The target is the catalytic subunit of molybdopterin synthase, an enzyme of molybdenum cofactor synthesis; the chain used here comes from Opisthokonta and may be a single domain.

Target sequence: MDDVKLTTDILSVERAVQTVTDPSCGAVSMFLGTTRDNFDGKKVVRLEYEAYESMAEKQLNKLCIEMRQKWDLHNILIHHRLGLVPVTESSVMIVISSAHRRESLEAVQYCIDQLKATVPIWKKEIYDEGDGCWKANKECSWASKS

The binder is a 76-residue minibinder. It changes by small steps: each variant carries one or two replacements and is compared with the parent, the best design so far. A variant that beats the parent takes its place; otherwise the parent stays.

Starting design: DFTLDDILDLVGIDDDDDDDREYYLIVMSEPEGERVYLLTVVDKDNGDVRSFILFVDANGNRRLYPYPPGVTVRFV

Computed backbone of the complex, before any changes:
Amino acid sequence: MDDVKLTTDILSVERAVQTVTDPSCGAVSMFLGTTRDNFDGKKVVRLEYEAYESMAEKQLNKLCIEMRQKWDLHNILIHHRLGLVPVTESSVMIVISSAHRRESLEAVQYCIDQLKATVPIWKKEIYDEGDGCWKANKECSWASKS
Amino acid sequence: DFTLDDILDLVGIDDDDDDDREYYLIVMSEPEGERVYLLTVVDKDNGDVRSFILFVDANGNRRLYPYPPGVTVRFV
Repeated sequence: MDDVKLTTDILSVERAVQTVTDPSCGAVSMFLGTTRDNFDGKKVVRLEYEAYESMAEKQLNKLCIEMRQKWDLHNILIHHRLGLVPVTESSVMIVISSAHRRESLEAVQYCIDQLKATVPIWKKEIYDEGDGCWKANKECSWASKS
Repeated sequence: DFTLDDILDLVGIDDDDDDDREYYLIVMSEPEGERVYLLTVVDKDNGDVRSFILFVDANGNRRLYPYPPGVTVRFV
């Protein structure tokens, strides 16, 4: 089963692991992309994600097909969050089950690398460059007003 | 396919002033013809950044989305 989703909802690791777990599989492998508080020496407050959703979904489904051609995988879950993702929250979750650990570990690494290379999801970066929120990143005027 | 010059014309940027600007173009494409272009324009004198996303569907229909000045946009 392939579970590909772009969502504004908070990503649930517990539900994702339950969804991909199967009695025939001895491994569940996962990647979480989380928002760090720094980027290029600037303090990051939050990221906002946008996507070309129809193309992004097509590319994510194609990626599932490609991975199944390379590895024997059971369940594949790829969820990417859209909209505001605060520092420490997850923007992307890849969870894959397989009979043995090698297949899902290798597939997860391939998946995130190819997602970044081929899936049209982008981020707007909102920075805090000073003494607080009223001095938000001067290059991002809408962040200072929110 | 759109070249850098094509996209600059589309967004209304005159490239006669090239020594004052830097241009960065990243393209994501898929075999059935859908494409996304990310254009970043940097003014070398003051460091101002403008970002533009151009979507092209399988039929060649296009949408241009300019971002406000100072908004940094990157593919994930």

Structures and outcomes alike are a model's computed judgement of the interface, not laboratory measurements.

In the starting pose, the binder lays several strands and a loop against the target. Its Ile53, Phe55, Val73, Phe75 and Val76 gather around the target's Trp122, an aromatic centre for the interface. On one side, the binder's Glu30 and Glu34 form salt bridges with the target's Lys58, while Met28 packs against Thr118, Val119 and Pro120. On the other, the binder's Arg74 pairs with the target's Asp40 and Glu125, and Tyr67 hydrogen-bonds to Glu50 and Trp122.

## Variant 1: T72D

The T72D variant is scored against the parent, and its predicted binding is judged far worse. The binder's Thr72 sits in a loop, where its backbone pairs with the backbone of the target's Glu125. With Asp72 the model finds no placement it trusts, so the new contacts are unknown. A likely reason is charge: aspartate brings a negative side chain close to a negative target residue.

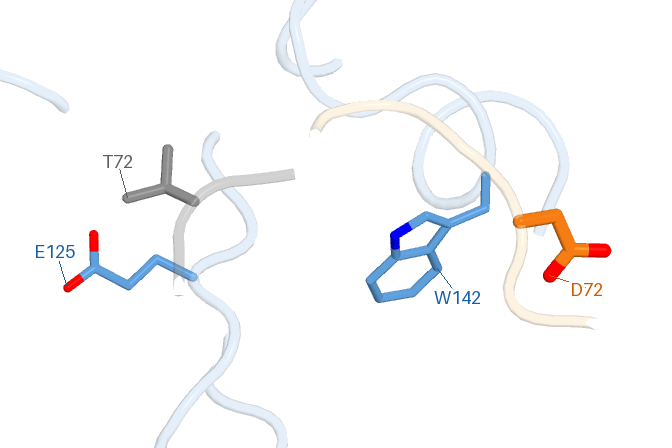
T72D laid onto the earlier design's pose, near the target's Glu125 and Trp142; the old side chain is gray, the new one orange and the target's residues blue. In every panel, a dashed line is a polar contact in that particular model; the text counts only contacts that most of the models share.

## Variant 2: S29F/T72Q

With S29F/T72Q, predicted binding weakens greatly. The binder's Ser29, on the first strand, only grazes the target's Met55 and Gln59, and Thr72 again offers its backbone pairing with Glu125. No reliable pose emerges for the pair. Both new side chains are larger, and crowding may be the trouble, but nothing here shows which replacement does the harm.

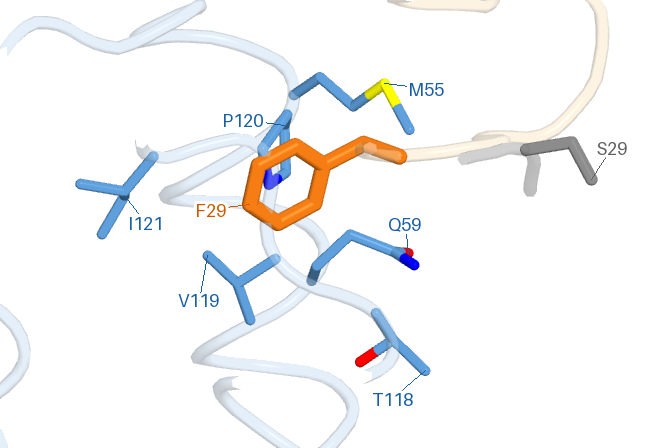
S29F laid onto the earlier design's pose, near the target's Met55, Gln59 and Thr118 to Ile121.

## Variant 3: E34F/P69S

Should the binder carry E34F/P69S, its affinity for the target is expected to fall steeply. In the parent, Glu34 on the second strand forms a salt bridge with the target's Lys58, hydrogen-bonds to Tyr52 and packs against Met55. Pro69, in a loop, has no steady contact with the target. The variant's pose is too uncertain to read. Phenylalanine cannot answer the charge of Lys58, which may explain part of the loss, though P69S could contribute.

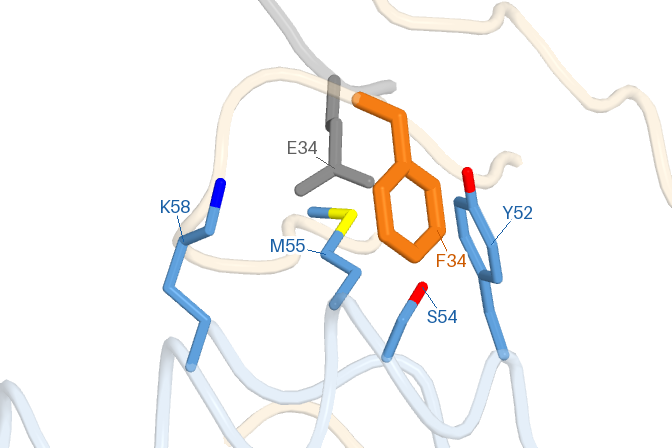
E34F laid onto the earlier design's pose, near the target's Tyr52, Ser54, Met55 and Lys58.

## Variant 4: E34H/V76L

If E34H/V76L were made, binding would probably be badly compromised, by the model's estimate. Glu34 holds the same contacts as before. Val76, near the binder's end, packs on the target's Tyr49, Ile121 and Trp122, while its backbone bonds to Lys116 and Ile121. The model cannot settle the variant's interface. Histidine lacks glutamate's negative charge, a plausible cost beside Lys58, but the effect of the larger Leu76 cannot be separated from it.

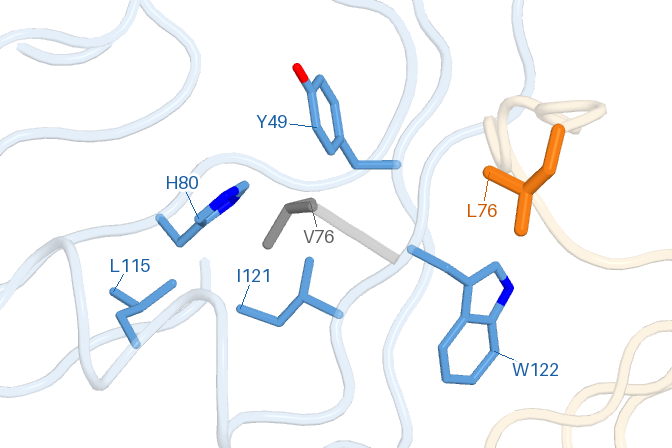
V76L laid onto the earlier design's pose, near the target's Tyr49, His80, Leu115, Ile121 and Trp122.

## Variant 5: M28K

For the M28K variant, the interface with the target is predicted to bind better. The binder's Met28, on the first strand, packs on the target's Thr118, Val119 and Pro120. Lys28 gives up that packing, and its side chain hydrogen-bonds to the backbone of Lys116 and Val119 instead. The gain probably reflects a polar side chain meeting polar backbone that methionine could not satisfy. M28K is carried forward, so the parent now has Lys28.

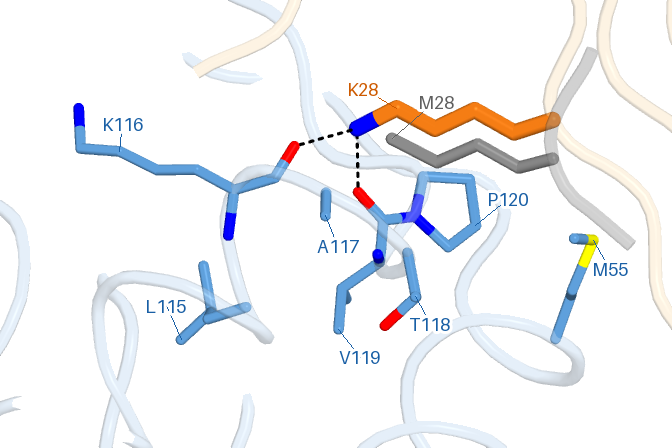
M28K beside the target's Met55 and the stretch from Leu115 to Pro120.

## Variant 6: G70I

The G70I variant is scored against this new parent, and its predicted binding is judged far worse. The binder's Gly70 lies in a loop and makes no steady contact with the target, so there is no lost contact to blame. Nor does the variant yield a dependable pose. Isoleucine is much bulkier than glycine, and the loop may simply lack room for it.

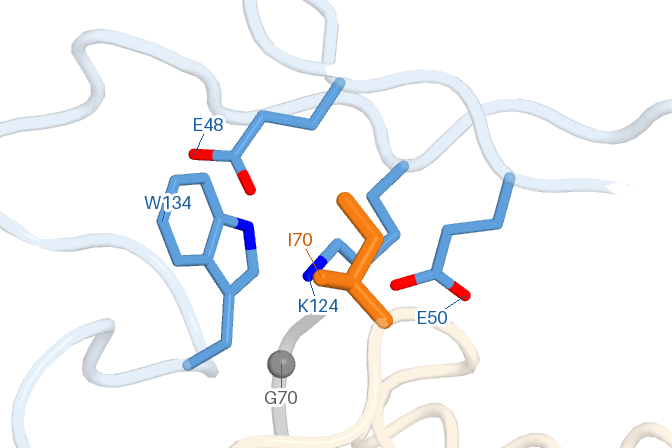
G70I laid onto the earlier design's pose, near the target's Glu48, Glu50, Lys124 and Trp134.

## Variant 7: V56K/G70A

With V56K/G70A, predicted binding weakens greatly. The binder's Val56, on the third strand, lightly brushes the target's Tyr52; Gly70 still has no steady contact. The model offers no firm pose for the variant. Even alanine adds bulk at position 70, which may matter, but V56K also puts a charge where a nonpolar side chain was, and the two effects are not separated.

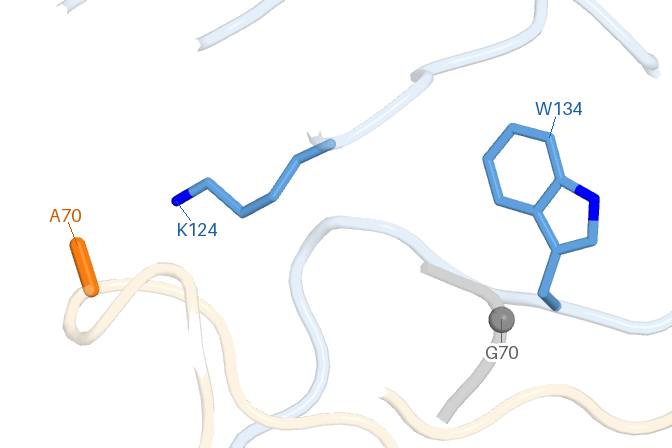
G70A laid onto the earlier design's pose, near the target's Lys124 and Trp134.

## Variant 8: P69D

Should the binder carry P69D, its affinity for the target is expected to fall steeply. In the current parent, the loop residue Pro69 packs on the target's Cys140. What Asp69 does instead is unclear, because its modelled pose cannot be trusted. Swapping a nonpolar side chain for a charged one probably forfeits that packing.

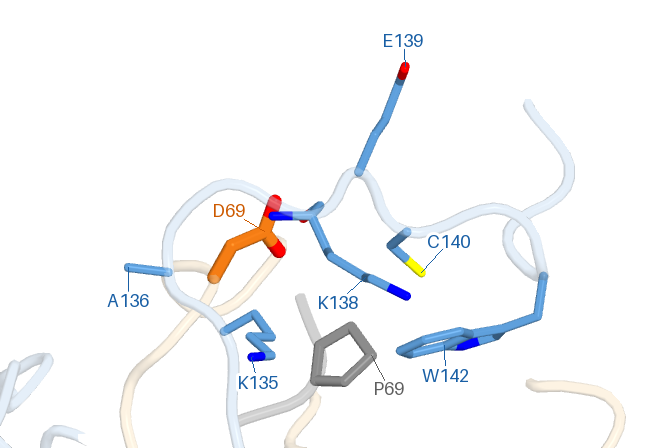
P69D laid onto the earlier design's pose, near the target's Lys135, Ala136, Lys138, Glu139, Cys140 and Trp142.

## Variant 9: Y67S/R74E

If Y67S/R74E were made, binding would probably be badly compromised, by the model's estimate. The binder's Tyr67 hydrogen-bonds to the target's Glu50 and Trp122 and packs on Glu50 and Lys124. Arg74, on the last strand, forms a salt bridge with the target's Glu125, packs on Phe39, Lys123 and Glu125, and pairs with Lys123 through its backbone. No trustworthy pose shows what survives. R74E would set negative against negative at Glu125, a likely penalty, but the loss of the tyrosine ring may matter as much.

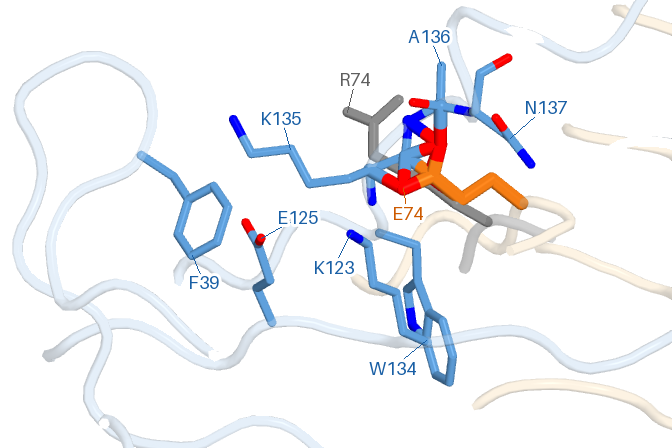
R74E near the target's Phe39, Lys123, Glu125 and Trp134 to Asn137.

## Variant 10: P66L

For the P66L variant, the interface with the target is predicted to bind worse, though the drop is smaller than a collapse. Position 66, on the fourth strand, has no steady target contact before or after the replacement. Elsewhere, the binder's Ile13 starts to pack on the target's Trp142. The contacts therefore do not explain the loss.

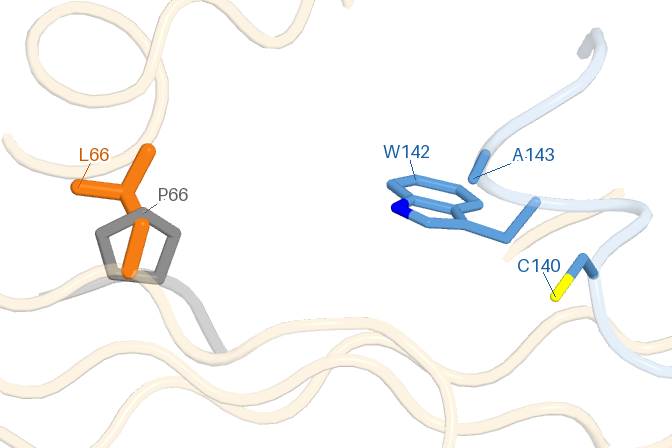
P66L near the target's Cys140, Trp142 and Ala143.

## Variant 11: K28G/F52D

The K28G/F52D variant is scored against the parent, and its predicted binding is judged far worse. Lys28 hydrogen-bonds through its side chain to the backbone of the target's Lys116 and Val119; Phe52, on the third strand, has no steady contact with the target. The variant's pose is not dependable. Glycine has no side chain to make Lys28's bonds, which probably costs something, but F52D may be equally at fault.

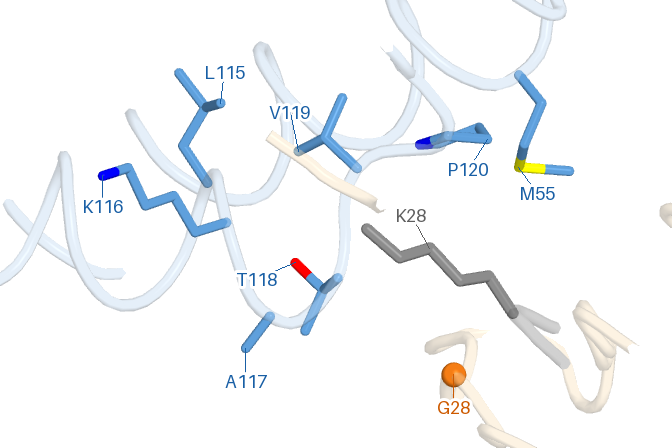
K28G near the target's Met55 and the stretch from Leu115 to Pro120.

## Variant 12: R74K

With R74K, predicted binding holds steady. Lys74 keeps the salt bridge with the target's Glu125, the backbone pairing with Lys123 and the packing on both residues, while the packing on Phe39 disappears. The binder's Lys28 also begins to pack on the target's Val119. Retaining the positive charge is the likely reason so little changes. With no gain, R74K is not adopted and the parent keeps Arg74.

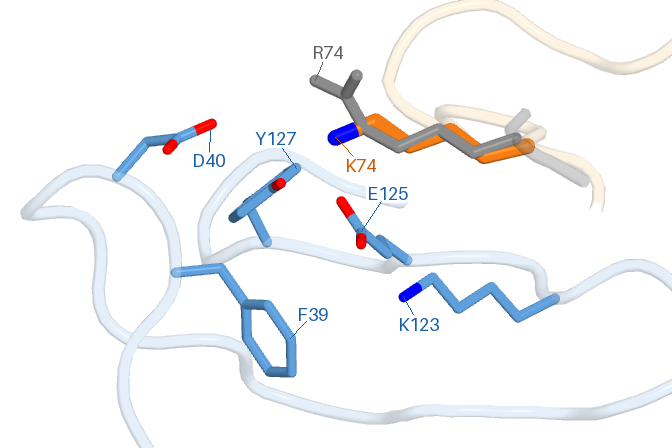
R74K near the target's Phe39, Asp40, Lys123, Glu125 and Tyr127.

## Variant 13: E30N/T72P

Should the binder carry E30N/T72P, its affinity for the target is expected to rise. In the parent, Glu30 packs on the target's Met55; Asn30 keeps that contact, adds packing on Gln59 and hydrogen-bonds to it. Pro72 preserves the backbone pairing with Glu125 and packs on the target's Tyr127 and Trp134, where a nonpolar ring plausibly suits aromatic neighbours.

Other contacts shift too. The binder's Glu32 trades a salt bridge with Lys58 for one with Lys62, Val36 gains packing on Trp122 and Thr40 on Trp142, while Arg74 loses packing on Lys123. The credit cannot be divided between the replacements. Both are carried forward, alongside Lys28.

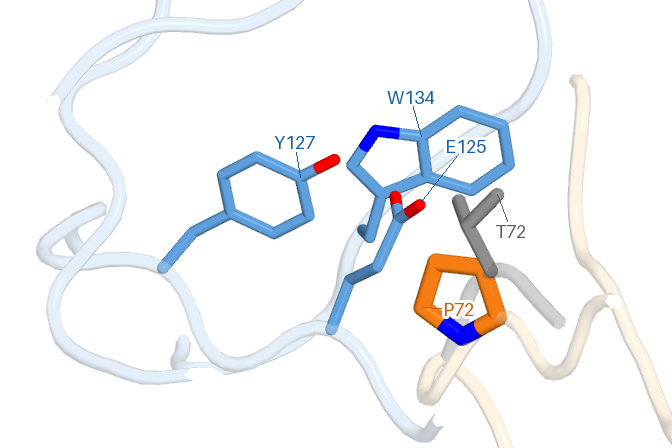
T72P near the target's Glu125, Tyr127 and Trp134.

## Variant 14: K28Y/R63M

If K28Y/R63M were made, binding would probably be badly compromised, by the model's estimate. Lys28 still bonds to the backbone of the target's Lys116 and Val119, whereas Arg63, on the fourth strand, has no steady target contact. The variant's arrangement remains unresolved. Tyrosine's bulky ring may fit poorly where lysine's slim chain does well, but R63M is not ruled out as the cause.

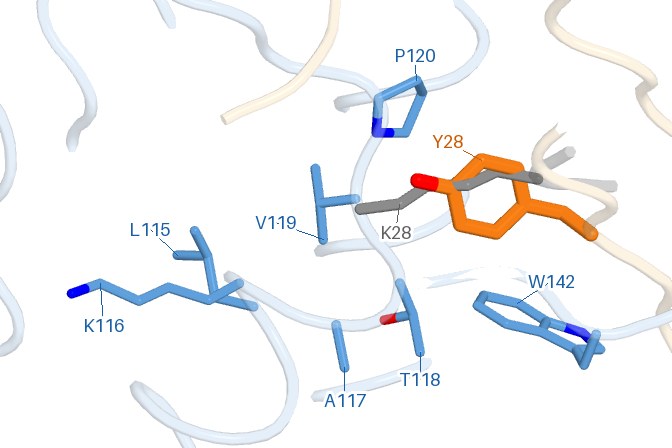
K28Y near the target's Leu115 to Pro120 and Trp142.

## Variant 15: D48W/R74M

For the D48W/R74M variant, the interface with the target is predicted to bind worse. The binder's Asp48, on the third strand, forms a salt bridge with the target's Lys135; Trp48 finds no steady partner. Met74 keeps the backbone pairing with Lys123 and packs on Lys123 and Trp142, but loses the salt bridge with Glu125.

Backbone pairings from the binder's Gly47 to Ala136 and from Pro72 to Glu125 also vanish, as does Val36's packing on Trp122. New packing by Lys28 on Thr118 and Phe75 on Pro120 does not make up for this. The loss of two charge pairs is a reasonable explanation, with blame shared between the replacements.

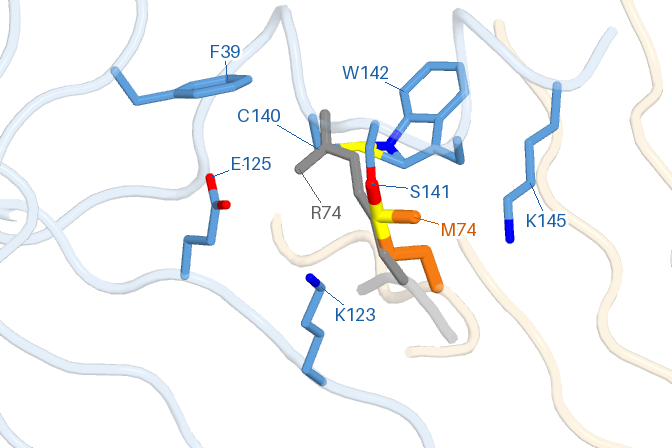
R74M near the target's Phe39, Lys123, Glu125, Cys140 to Trp142 and Lys145.

## Variant 16: E34T/D48T

The E34T/D48T variant is scored against the parent, and its predicted binding is judged far worse. Glu34 forms a salt bridge with the target's Lys58 and packs on Met55 and Lys58; Asp48 pairs with Lys135. No believable pose is available for the variant. Threonine is uncharged, so both salt bridges are probably lost, but their separate weights stay unknown.

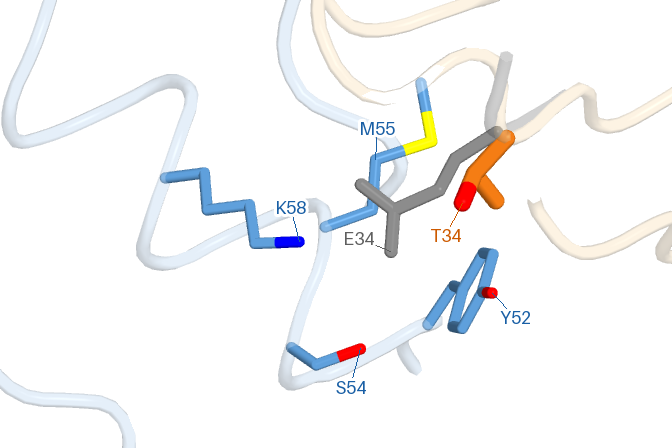
E34T laid onto the earlier design's pose, near the target's Tyr52, Ser54, Met55 and Lys58.

## Variant 17: K28Q/I53T

With K28Q/I53T, predicted binding weakens greatly. Lys28 supplies its bonds to the backbone of Lys116 and Val119, and Ile53, on the third strand, packs on the target's Trp122. The model gives no clear view of the new contacts. Threonine is smaller and more polar than isoleucine, so it probably covers Trp122 less well; K28Q may add to the damage.

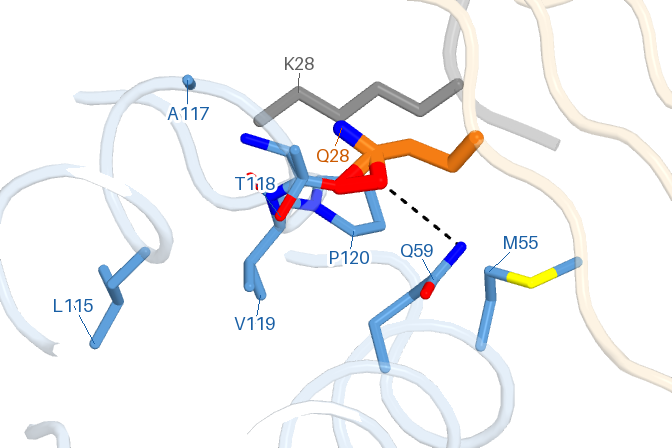
K28Q near the target's Met55, Gln59, Leu115 and Ala117 to Pro120.

## Variant 18: R35A/F55M

Should the binder carry R35A/F55M, its affinity for the target is expected to rise. Position 35, on the second strand, only skims the target's Tyr52 and Met55, with arginine or alanine alike. Phe55, on the third strand, packs on Trp122; Met55 of the binder packs on both Tyr52 and Trp122. Methionine's nonpolar side chain plausibly suits these two aromatic residues, though the share owed to R35A is unknown. Both replacements are carried forward.

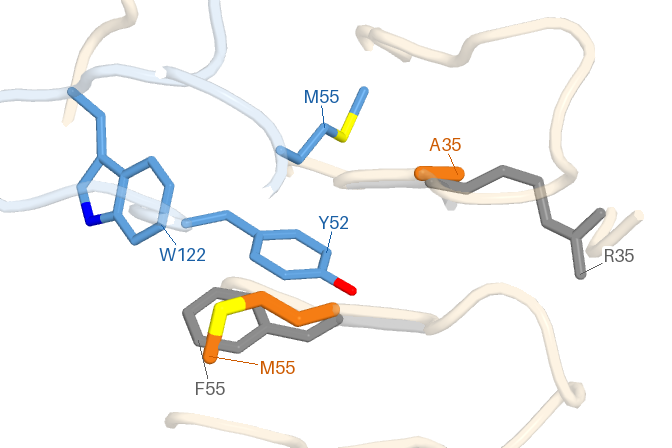
R35A and F55M near the target's Tyr52, Met55 and Trp122.

## The final design

The last parent is the best design overall. It carries M28K, E30N, R35A, F55M and T72P, and its predicted binding is far better than the starting design's.

Final design: DFTLDDILDLVGIDDDDDDDREYYLIVKSNPEGEAVYLLTVVDKDNGDVRSFILMVDANGNRRLYPYPPGVPVRFV

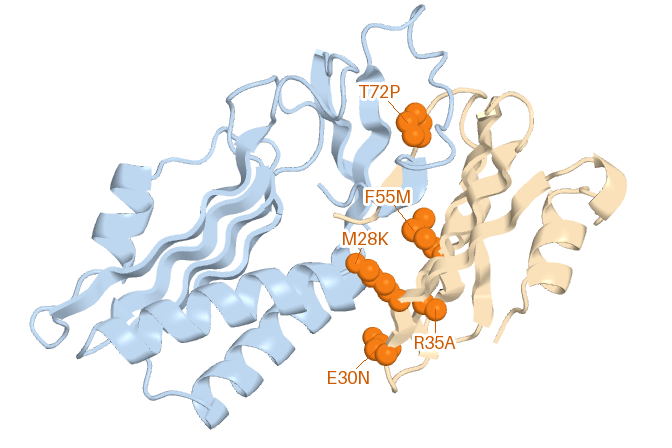
The whole final complex, with the target pale blue, the binder pale orange and the side chains that differ from the start shown as orange spheres.

## What this target wants from a binder

The predictions favor a nonpolar core around the target's Trp122, built from the binder's Val36, Ile53, Met55, Val73, Phe75 and Val76. Methionine at 55 belongs to a favorable pair, while polar threonine at 53 appears only in an unfavorable one.

Around that core, charges should match. Position 34 seems to want glutamate facing Lys58: phenylalanine, histidine and threonine all fare far worse, though always with a second replacement. Position 48 likewise seems to favor aspartate facing Lys135, again on paired evidence. Position 74 wants a positive charge near Glu125; lysine alone matches arginine, while glutamate and methionine appear only in losing pairs.

At position 28, lysine reaching the target's backbone is the clearest single gain. Glycine, tyrosine and glutamine all lose there, but never alone. Asparagine at 30 and proline at 72 are favored together, while aspartate at 72 is strongly disfavored by itself. Tyr67 looks worth keeping for its contacts with Glu50, Trp122 and Lys124, although its only test is a paired one.

Finally, residues with few contacts are not free to change. The predictions advise against isoleucine at Gly70, aspartate at Pro69 and leucine at Pro66, each unfavorable on its own.